# Editing a nanobody against a Neisseriales helix-turn-helix protein

A tryptophan on a helix is the most distinctive residue of this site on a helix-turn-helix domain protein from Neisseriales. It shares the surface with methionine, leucines and several charged side chains. Everything said here about structures and binding comes from computer prediction, with nothing measured.

Target: MPKRNLLKLSPLPIEARFALEALGERITQARKERRLSQREVAEMLGISKTTYVSIEHGRDSAQIGHYARAVWLLDVPGTFLPVPEDDVLALEKGKP

Starting nanobody: EVQLVESGGGLVQAGGSLRLSCVASGIIVRLVPMAWYRQPPGNERDWVATIAGEQLNYADSVKGRFTVSRDNAKNTLYLQMNSLEPEDTATYYCWDIQRNIWGQGTLVTVSS

Co-folded model of the target and the binder:
Amino acid sequence: MPKRNLLKLSPLPIEARFALEALGERITQARKERRLSQREVAEMLGISKTTYVSIEHGRDSAQIGHYARAVWLLDVPGTFLPVPEDDVLALEKGKP
Amino acid sequence: EVQLVESGGGLVQAGGSLRLSCVASGIIVRLVPMAWYRQPPGNERDWVATIAGEQLNYADSVKGRFTVSRDNAKNTLYLQMNSLEPEDTATYYCWDIQRNIWGQGTLVTVSS
């Protein structure tokens, strides 16, 4: 049973690609509103500029964790955040 | 209403130390990403350091000399600056990154 390109992925369905590109553009806008360069954000996140640029382009090869950090840092709405306060408290206590 | 008030700046000799404070209200410092920036006279603001959760990141120019810390009971962010050089002369700002709110700044002057 061959897996679908274990080293190279099939192209994303177009709607998923548009979703990532739209997310990347919202991250870009949030950075620009704060007058930050791409290099500055990359440094704040502890990642390479090249990695950060790939996030702003919506690349599916970028780690989801890097997207989450950028979205959190720049307060990009309508994605992973905000986390409801009850969920934050439960995670801190280790209880749902 | 978020407010950030920096203090602790002043005149110091090269090689000396200062600790800056940023007292916050309207946010809980331990829960949000905060940064220190500085603006040298006549220049653009430069990133100094960021504290985000348990992660600390520093600009290469200050690594090993500057340390960020928090006092959660006082809701205060600190910047400990050691081995100061004239190039560190700037107005220092704390910044609530998510809300894009800056303090008014505190001036640090390092003389030779």
């Amino acid at each position: 049973m061959p897996k679908r390109n274990l080293l190279k992925l099939s192209p994303l369905p177009i709607e998923a690609r548009f979703a990532l590109e739209a997310l990347g553009e919202r991250i870009t806008q949030a950075r620009k509103e704060r007058r930050l360069s791409q290099r500055e954000v990359a440094e704040m996140l502890g990642i390479s500029k090249t990695t950060y640029v790939s996030i702003e382009h919506g690349r599916d090869s970028a780690q989801i964790g890097h997207y989450a950090r950028a979205v959190w840092l720049l307060d990009v709405p309508g994605t992973f955040l905000p986390v409801p306060e009850d969920d934050v408290l439960a995670l801190e206590k280790g209880k749902p | 209403e978020v407010q950030l008030v920096e203090s602790g700046g002043g005149l110091v000799q090269a090689g000396g130390s200062l600790r800056l404070s940023c007292v916050a209200s309207g946010i809980i410092v331990r829960l949000v990403p905060m940064a220190w920036y500085r603006q040298p006279p006549g220049n653009e603001r430069d990133w100094v350091a960021t504290i985000a959760g348990e992660q600390l990141n520093y600009a290469d120019s200050v690594k090993g000399r500057f340390t960020v810390s928090r006092d959660n009971a006082k809701n205060t962010l600190y910047l400990q600056m050691n081995s100061l050089e004239p190039e560190d002369t700037a107005t220092y700002y704390c910044w609530d990154i998510q809300r894009n709110i800056w303090g008014q700044g505190t001036l640090v002057t390092v003389s030779s």

Numbering is sequential along each chain, with no antibody scheme. Edited residues belong to the binder, and the partners they touch belong to the target. Each trial is compared with the baseline, the best design up to that point.

## Trial 1: V32W, P33A, Q98R

In CDR1, V32 grazes target W72 and P33 packs against W72 and L73. In CDR3, Q98 touches D75 and hydrogen-bonds with the backbones of R34 and W72.

The predicted effect is positive, and this becomes the baseline. W32 and A33 pack on W72. R98 keeps the hydrogen bonds, adds packing on W72 and L73, and forms a salt bridge with D75. That charge pairing plausibly helps, but the pose also shifts, costing binder Y37 its contacts with E40 and M44, so credit is hard to assign.

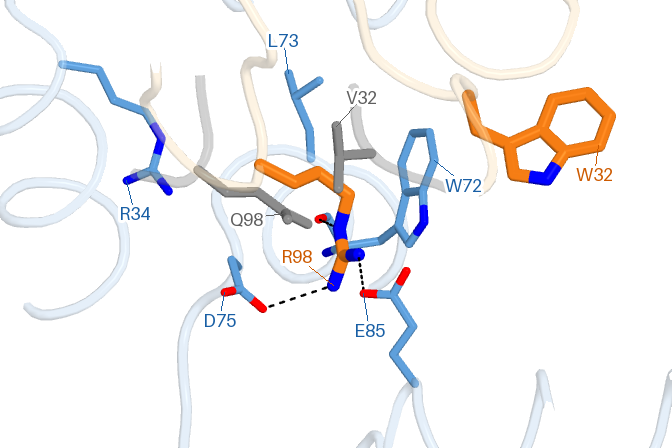
Q98R and V32W near target R34, W72, L73 and D75, with old side chains gray, new ones orange and target residues blue. Each close-up shows one of several predicted models, with close polar atoms joined by dashes; some don't hold up in repeat predictions, and the text doesn't count them.

## Trial 2: R30Y, N57D, R98L

R30 in CDR1 pairs with target E92, N57 in CDR2 hydrogen-bonds to the E43 backbone, and R98 pairs with D75.

These edits are predicted to diminish binding sharply, leaving no reliable pose. Removing salt bridges while placing an acid near E43 probably suits this acidic surface poorly.

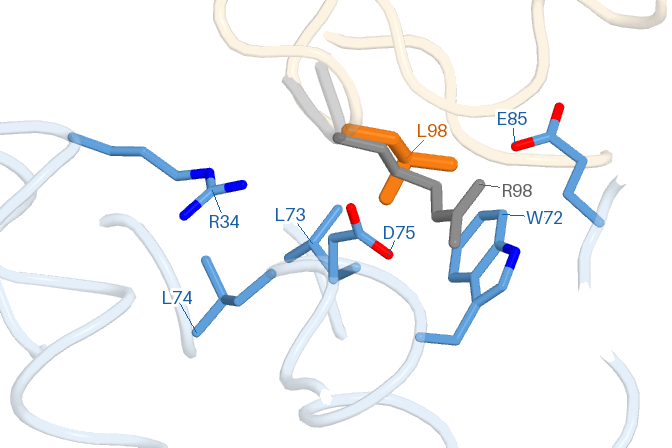
R98L overlaid on the earlier pose, near target R34, W72 and D75.

## Trial 3: T50S, G53H, I97P

In CDR2, T50 rests on target M44 and G53 brushes W72. I97 in CDR3 packs on M44 and L73 while its backbone hydrogen-bonds to R34.

The variant is predicted to bind far worse, and its placement is uncertain. Proline lacks an amide hydrogen and restricts the backbone, which could disturb the R34 bond.

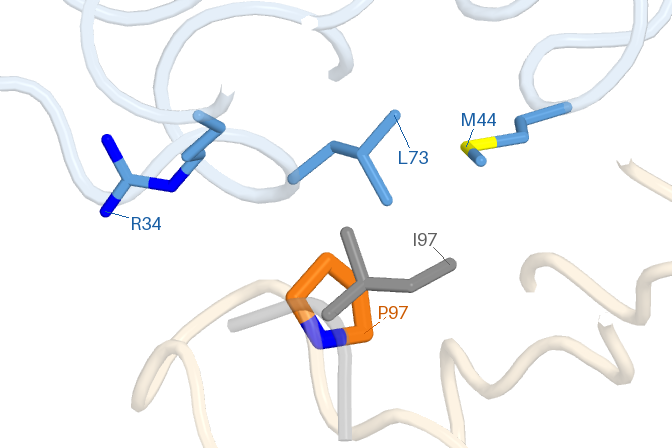
I97P with target R34, M44 and L73.

## Trial 4: A33Y, A52T, N100D

Both alanines lie against target W72, and N100 in CDR3 lies against R34.

The predicted effect is strongly negative, with no dependable complex. Tyrosine may be too large for position 33, although either other edit could be responsible.

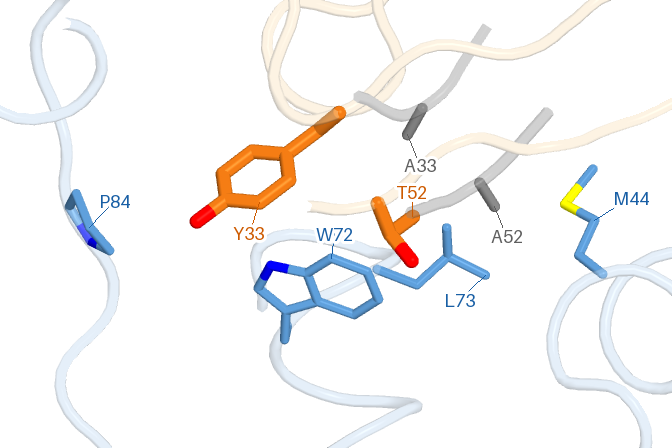
A33Y and A52T near target M44, W72 and L73.

## Trial 5: R30I, A33N

R30 touches target L89 and forms its salt bridge with E92, while A33 contacts W72.

The pair is expected to reduce affinity greatly, and no convincing pose emerges. Likely costs are the lost charge pair and a polar amide pressed against the indole ring.

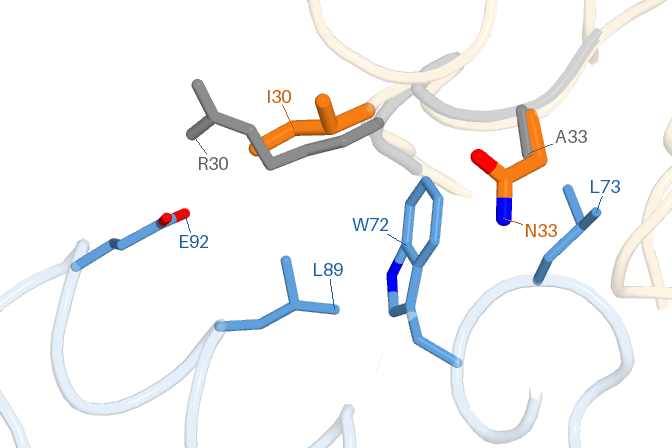
R30I and A33N superimposed on the earlier pose, with target W72, L89 and E92.

## Trial 6: R30K, A52Y, G53S

R30 meets target L89 and E92, A52 packs on W72, and G53 only skims that ring.

This combination is predicted to be deleterious. Y52 reaches L45, R69, W72 and L73, but K30 merely brushes E85 and S53 has no lasting contact. The tyrosine's wider reach may not repay the lost E92 pairing.

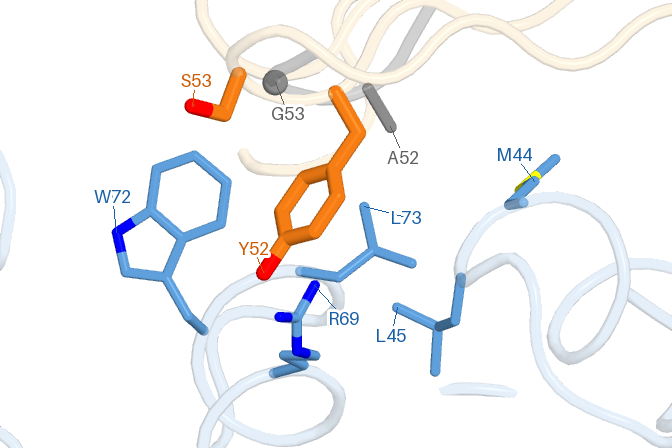
A52Y and G53S near target L45, R69, W72 and L73.

## Trial 7: M34I, G53M, W95Y

Binder M34 in CDR1 has no steady partner, G53 grazes target W72, and W95 in CDR3 packs on R34 and L36.

The set is predicted to boost binding and is carried forward. M53 packs on R69 and W72, Y95 only brushes R34, and I34 stays off the target. Binder Y37 regains its hydrogen bond to E40 and W47 its packing on E43, while W32 loses its packing on W72. Methionine may fill space that glycine left empty, though its contribution is not isolated.

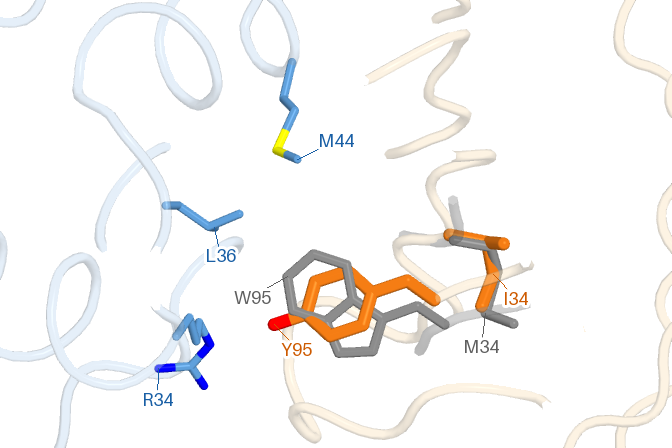
W95Y and M34I with target R34, L36 and M44.

## Trial 8: R30H, L31I, N100V

R30 now has only slight contact with target E92. Its neighbor L31 packs on V88 and L89, and N100 on R34.

Binding is predicted to be much worse. H30 hydrogen-bonds to E92, I31 trades its partners for W72, and V100 still meets R34. These contacts do not readily explain so large a drop.

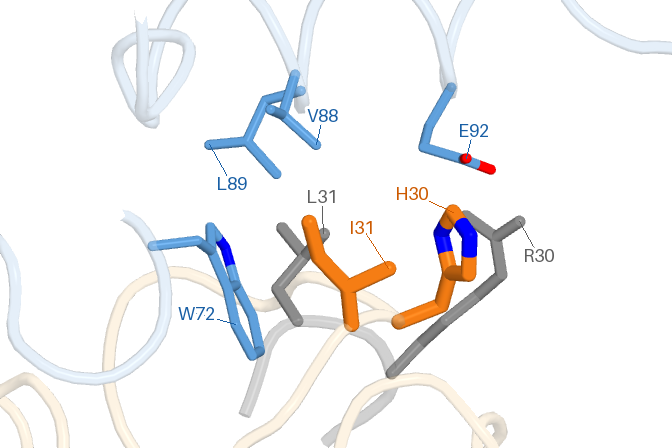
L31I and R30H near target W72, V88, L89 and E92.

## Trial 9: A52R, Y95F, R98Y

A52 sits on target W72, Y95 lightly touches R34, and R98 bonds with R34, W72 and D75.

The predicted effect is heavily negative, and the binder cannot be placed reliably. Tyrosine cannot replace the salt bridge to D75, and arginine may fit poorly against W72.

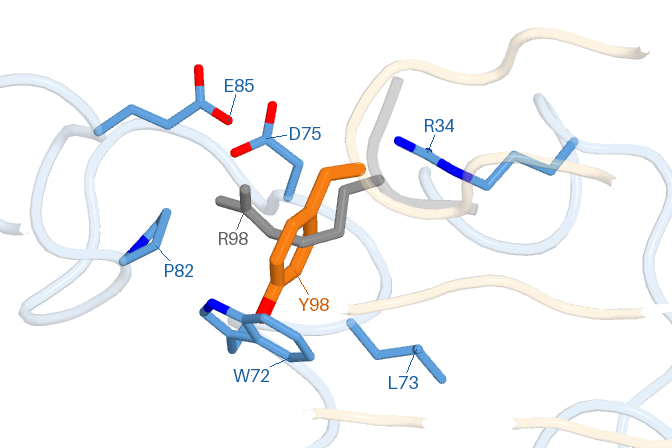
R98Y laid onto the earlier pose, with target R34, W72 and D75.

## Trial 10: M53H, Q55Y, N100R

M53 packs against target R69 and W72, Q55 in CDR2 skims L45 and G46, and N100 contacts R34.

A large reduction in affinity is expected, with no trustworthy pose. R100 would put positive charge beside R34, and histidine may pack less well than flexible methionine.

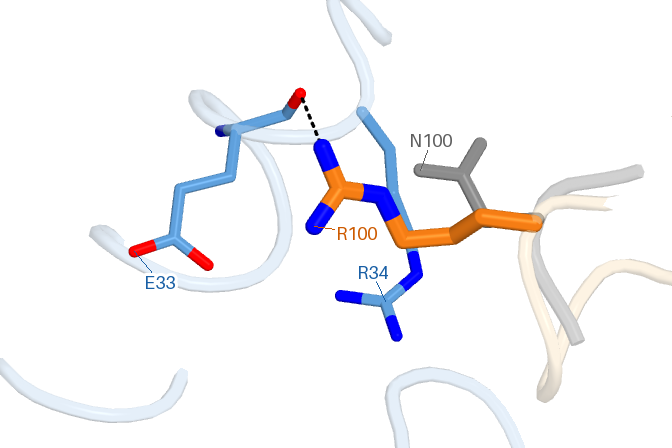
N100R beside target E33 and R34.

## Trial 11: I28V, A33P, N57M

I28 in CDR1 grazes target L89 and E92, A33 touches W72, and N57 now hydrogen-bonds to the M44 backbone.

These edits are predicted to be strongly deleterious. V28 loses touch, P33 packs on W72 and L73, and M57 contacts M44 without the hydrogen bond. Binder T50 and R98 also lose packing, which may outweigh new contacts from W32 and Q55.

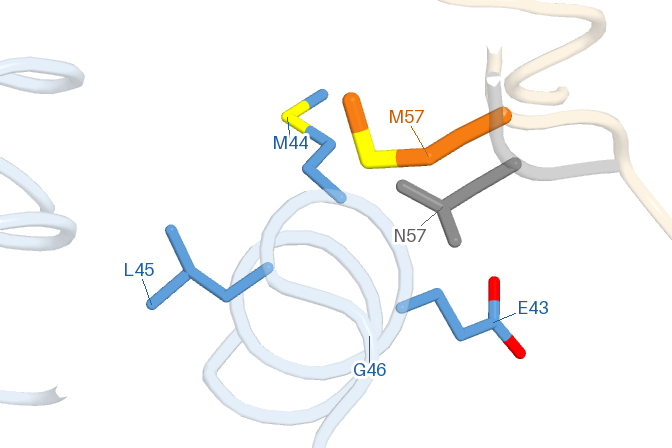
N57M near target E43, M44, L45 and G46.

## Trial 12: N57L, I97W

N57 bonds to the backbone of target M44, while I97 packs on M44 and L73 and bonds to R34.

The variant is predicted to bind much worse and has no credible pose. Leucine's side chain cannot hydrogen-bond, and tryptophan probably crowds the space isoleucine occupies.

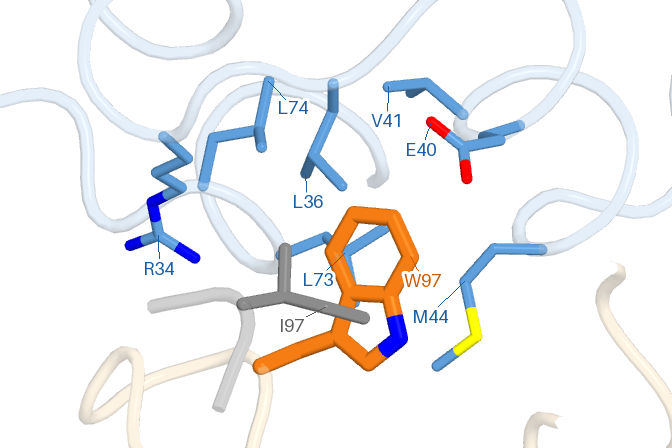
I97W among target R34, L36, M44 and L73.

## Trial 13: T50L, A52I

These CDR2 residues face hydrophobic partners, T50 on target M44 and A52 on W72.

The pair is expected to enhance affinity and becomes the baseline. L50 and I52 keep those partners, plausibly covering them better. The pose shifts: binder W32 returns to W72, R99 loses a salt bridge to E85, and framework D46 gains one with R39 while approaching the like-charged E40.

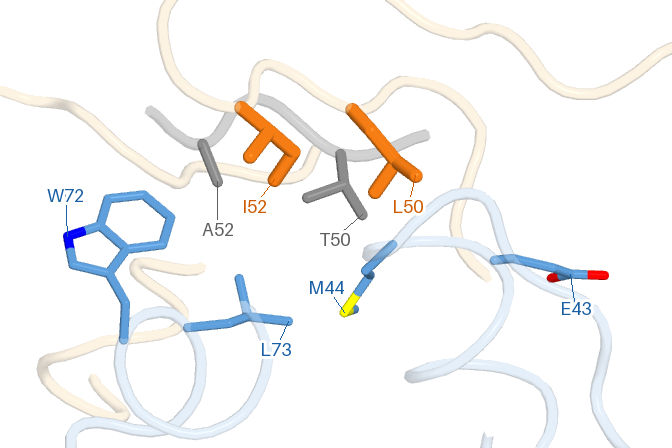
A52I and T50L with target M44, W72 and L73.

## Trial 14: V29I, W32P, Q55S

W32 packs on target W72, while V29 and Q55 have no persistent contacts.

The edits are predicted to be neutral, so the baseline stays. P32 also packs on W72, and I29 and S55 remain free. Binder R30 picks up L89 and R99 pairs with E85, without evident benefit.

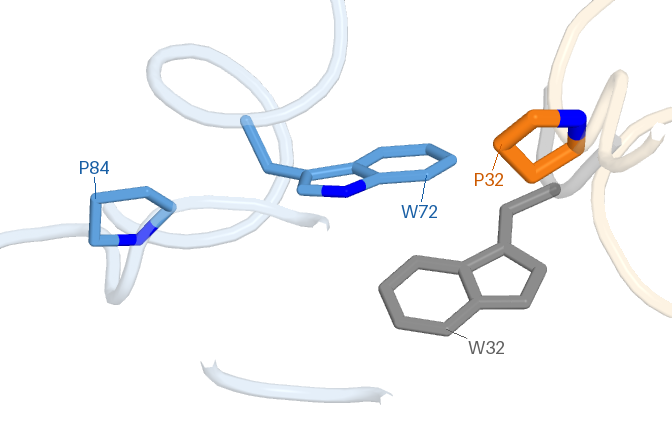
W32P near target W72 and P84.

## Trial 15: I97T, R99F, N100D

Within CDR3, I97 contacts target R34, M44 and L73, R99 grazes R34, and N100 packs on it.

The changes are predicted to diminish binding greatly. T97 keeps its partners and adds a hydrogen bond to the L73 backbone, F99 has no stable contact, and D100 touches R34 without a salt bridge. Burying polar groups may be costly, but the contacts leave the size of the loss unexplained.

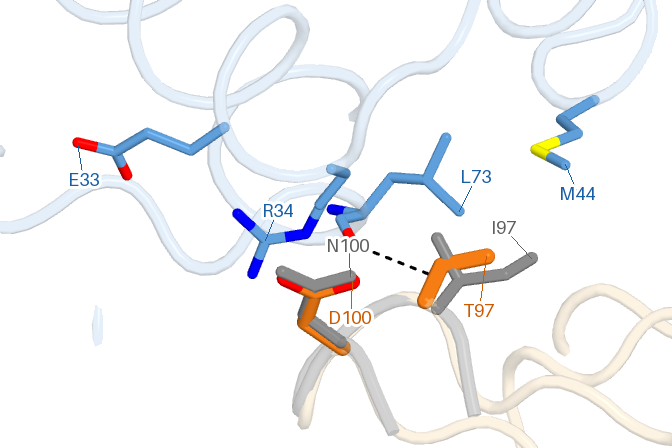
I97T and N100D with target R34, M44 and L73.

## Trial 16: L31V, W32P

L31 no longer has a steady partner, and W32 lies against target W72.

Predicted binding is essentially unchanged, and the baseline is kept. V31 stays free, P32 meets W72, and binder I52 adds contact with M44. Position 32 apparently does not need a large aromatic ring in this pose.

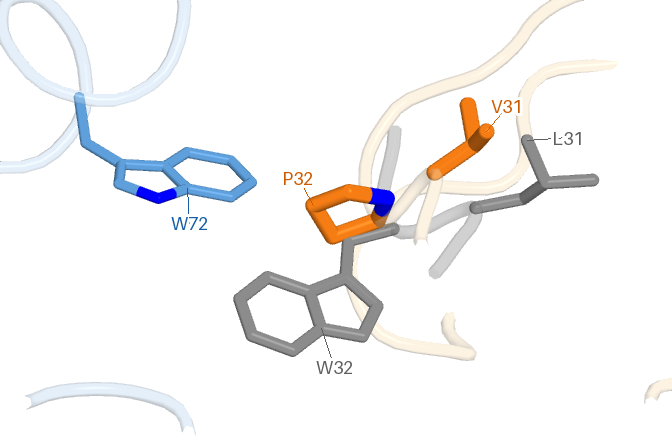
W32P and L31V near target W72, with the old binder overlaid on the new pose.

## Trial 17: R30Y, Y95E, N100S

R30 is now clear of the target, Y95 packs on L36, and N100 rests on R34.

The predicted effect is severely negative, with no settled pose. Glutamate is probably a poor partner for leucine, and serine offers R34 less surface.

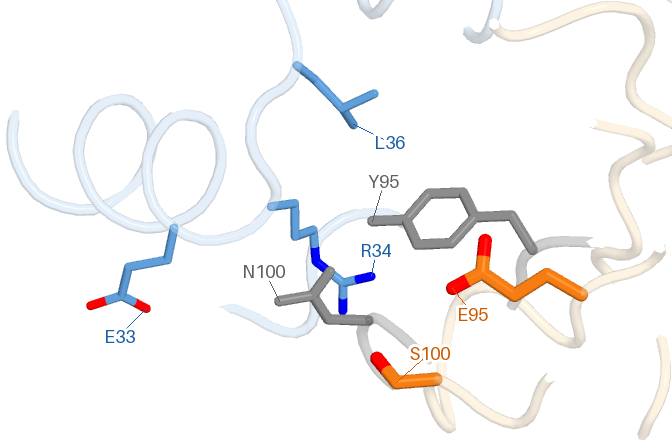
N100S and Y95E beside target E33, R34 and L36.

## Trial 18: N57Y, R98L, R99I

N57 skims target E43 and R99 skims R34, while R98 holds its hydrogen bonds and D75 salt bridge.

This variant is predicted to bind far worse, and its position is unresolved. Losing the D75 pairing is again a likely contributor.

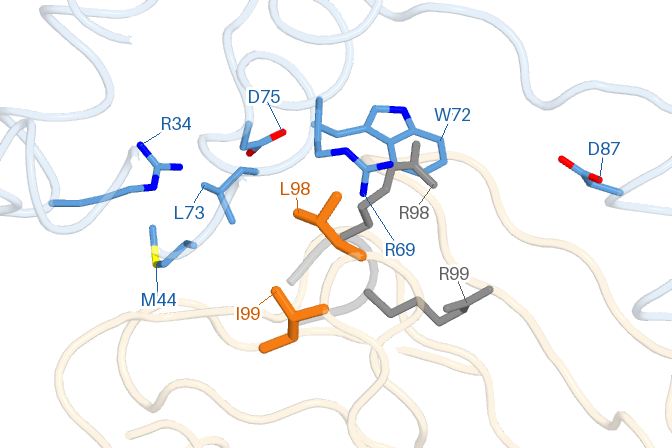
R98L and R99I near target R34, W72 and D75.

## Trial 19: N57D, Y95F, I97T

N57 lightly contacts target E43, Y95 packs on L36, and I97 sits against R34, M44 and L73.

The edits are expected to reduce affinity. D57 loses contact, F95 packs on R34 and L36, and T97 again adds a bond to the L73 backbone. That bond may not compensate for a less hydrophobic side chain, though the other edits could contribute.

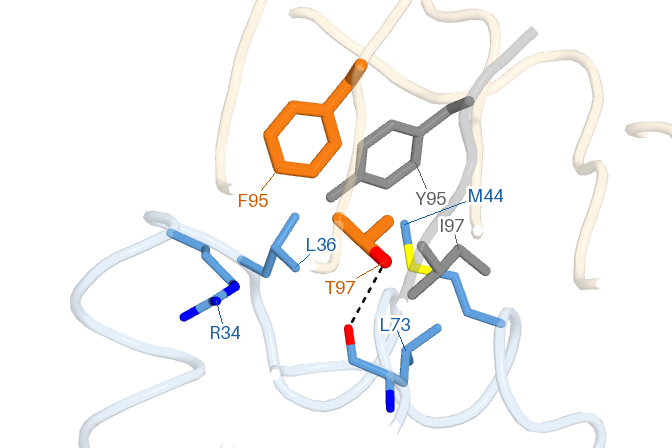
I97T and Y95F with target R34, L36, M44 and L73.

## The best design

The best design comes from trial 13 and carries V32W, P33A, M34I, T50L, A52I, G53M, W95Y and Q98R. It is predicted to bind far better than the start, with a confidently modelled interface.

Final nanobody: EVQLVESGGGLVQAGGSLRLSCVASGIIVRLWAIAWYRQPPGNERDWVALIIMEQLNYADSVKGRFTVSRDNAKNTLYLQMNSLEPEDTATYYCYDIRRNIWGQGTLVTVSS

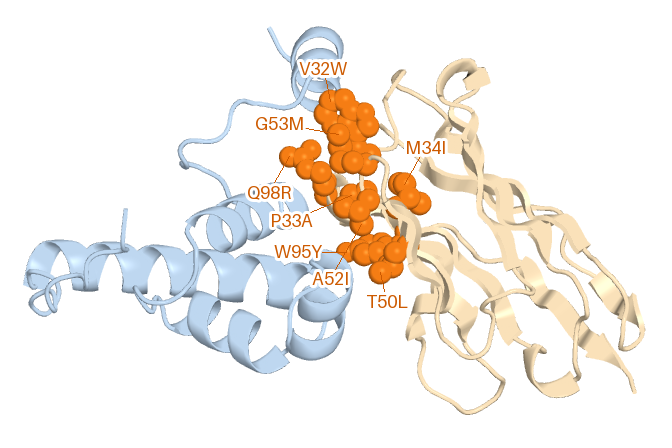
The whole final complex, with the target pale blue, the binder pale orange and side chains that differ from the start as orange spheres.

## What this target wants

The predictions favor nonpolar packing around target W72, M44 and L73. Binder W32, A33, I52 and M53 surround W72, L50 covers M44, and I97 spans M44 and L73. Aliphatic side chains suit 50, 52 and 97, alanine suits 33, and 32 accepts tryptophan or proline.

Around that patch, the models favor arginine at 98 for target D75, backbone hydrogen bonds from 97 and 98 to R34, tyrosine at 95 against L36, and asparagine at 100 against R34. Framework Y37, W47 and D46 meet target E40, E43 and R39, respectively.

The predictions argue against uncharged replacements for R98, bulky or polar residues at 33, and proline, tryptophan or threonine at 97. Every variant replacing R30, N57 or N100 also fares worse, even though R30 and N57 end with little or no target contact. Because edits always come in groups, these preferences remain inferences, and extra contacts alone do not ensure better predicted binding.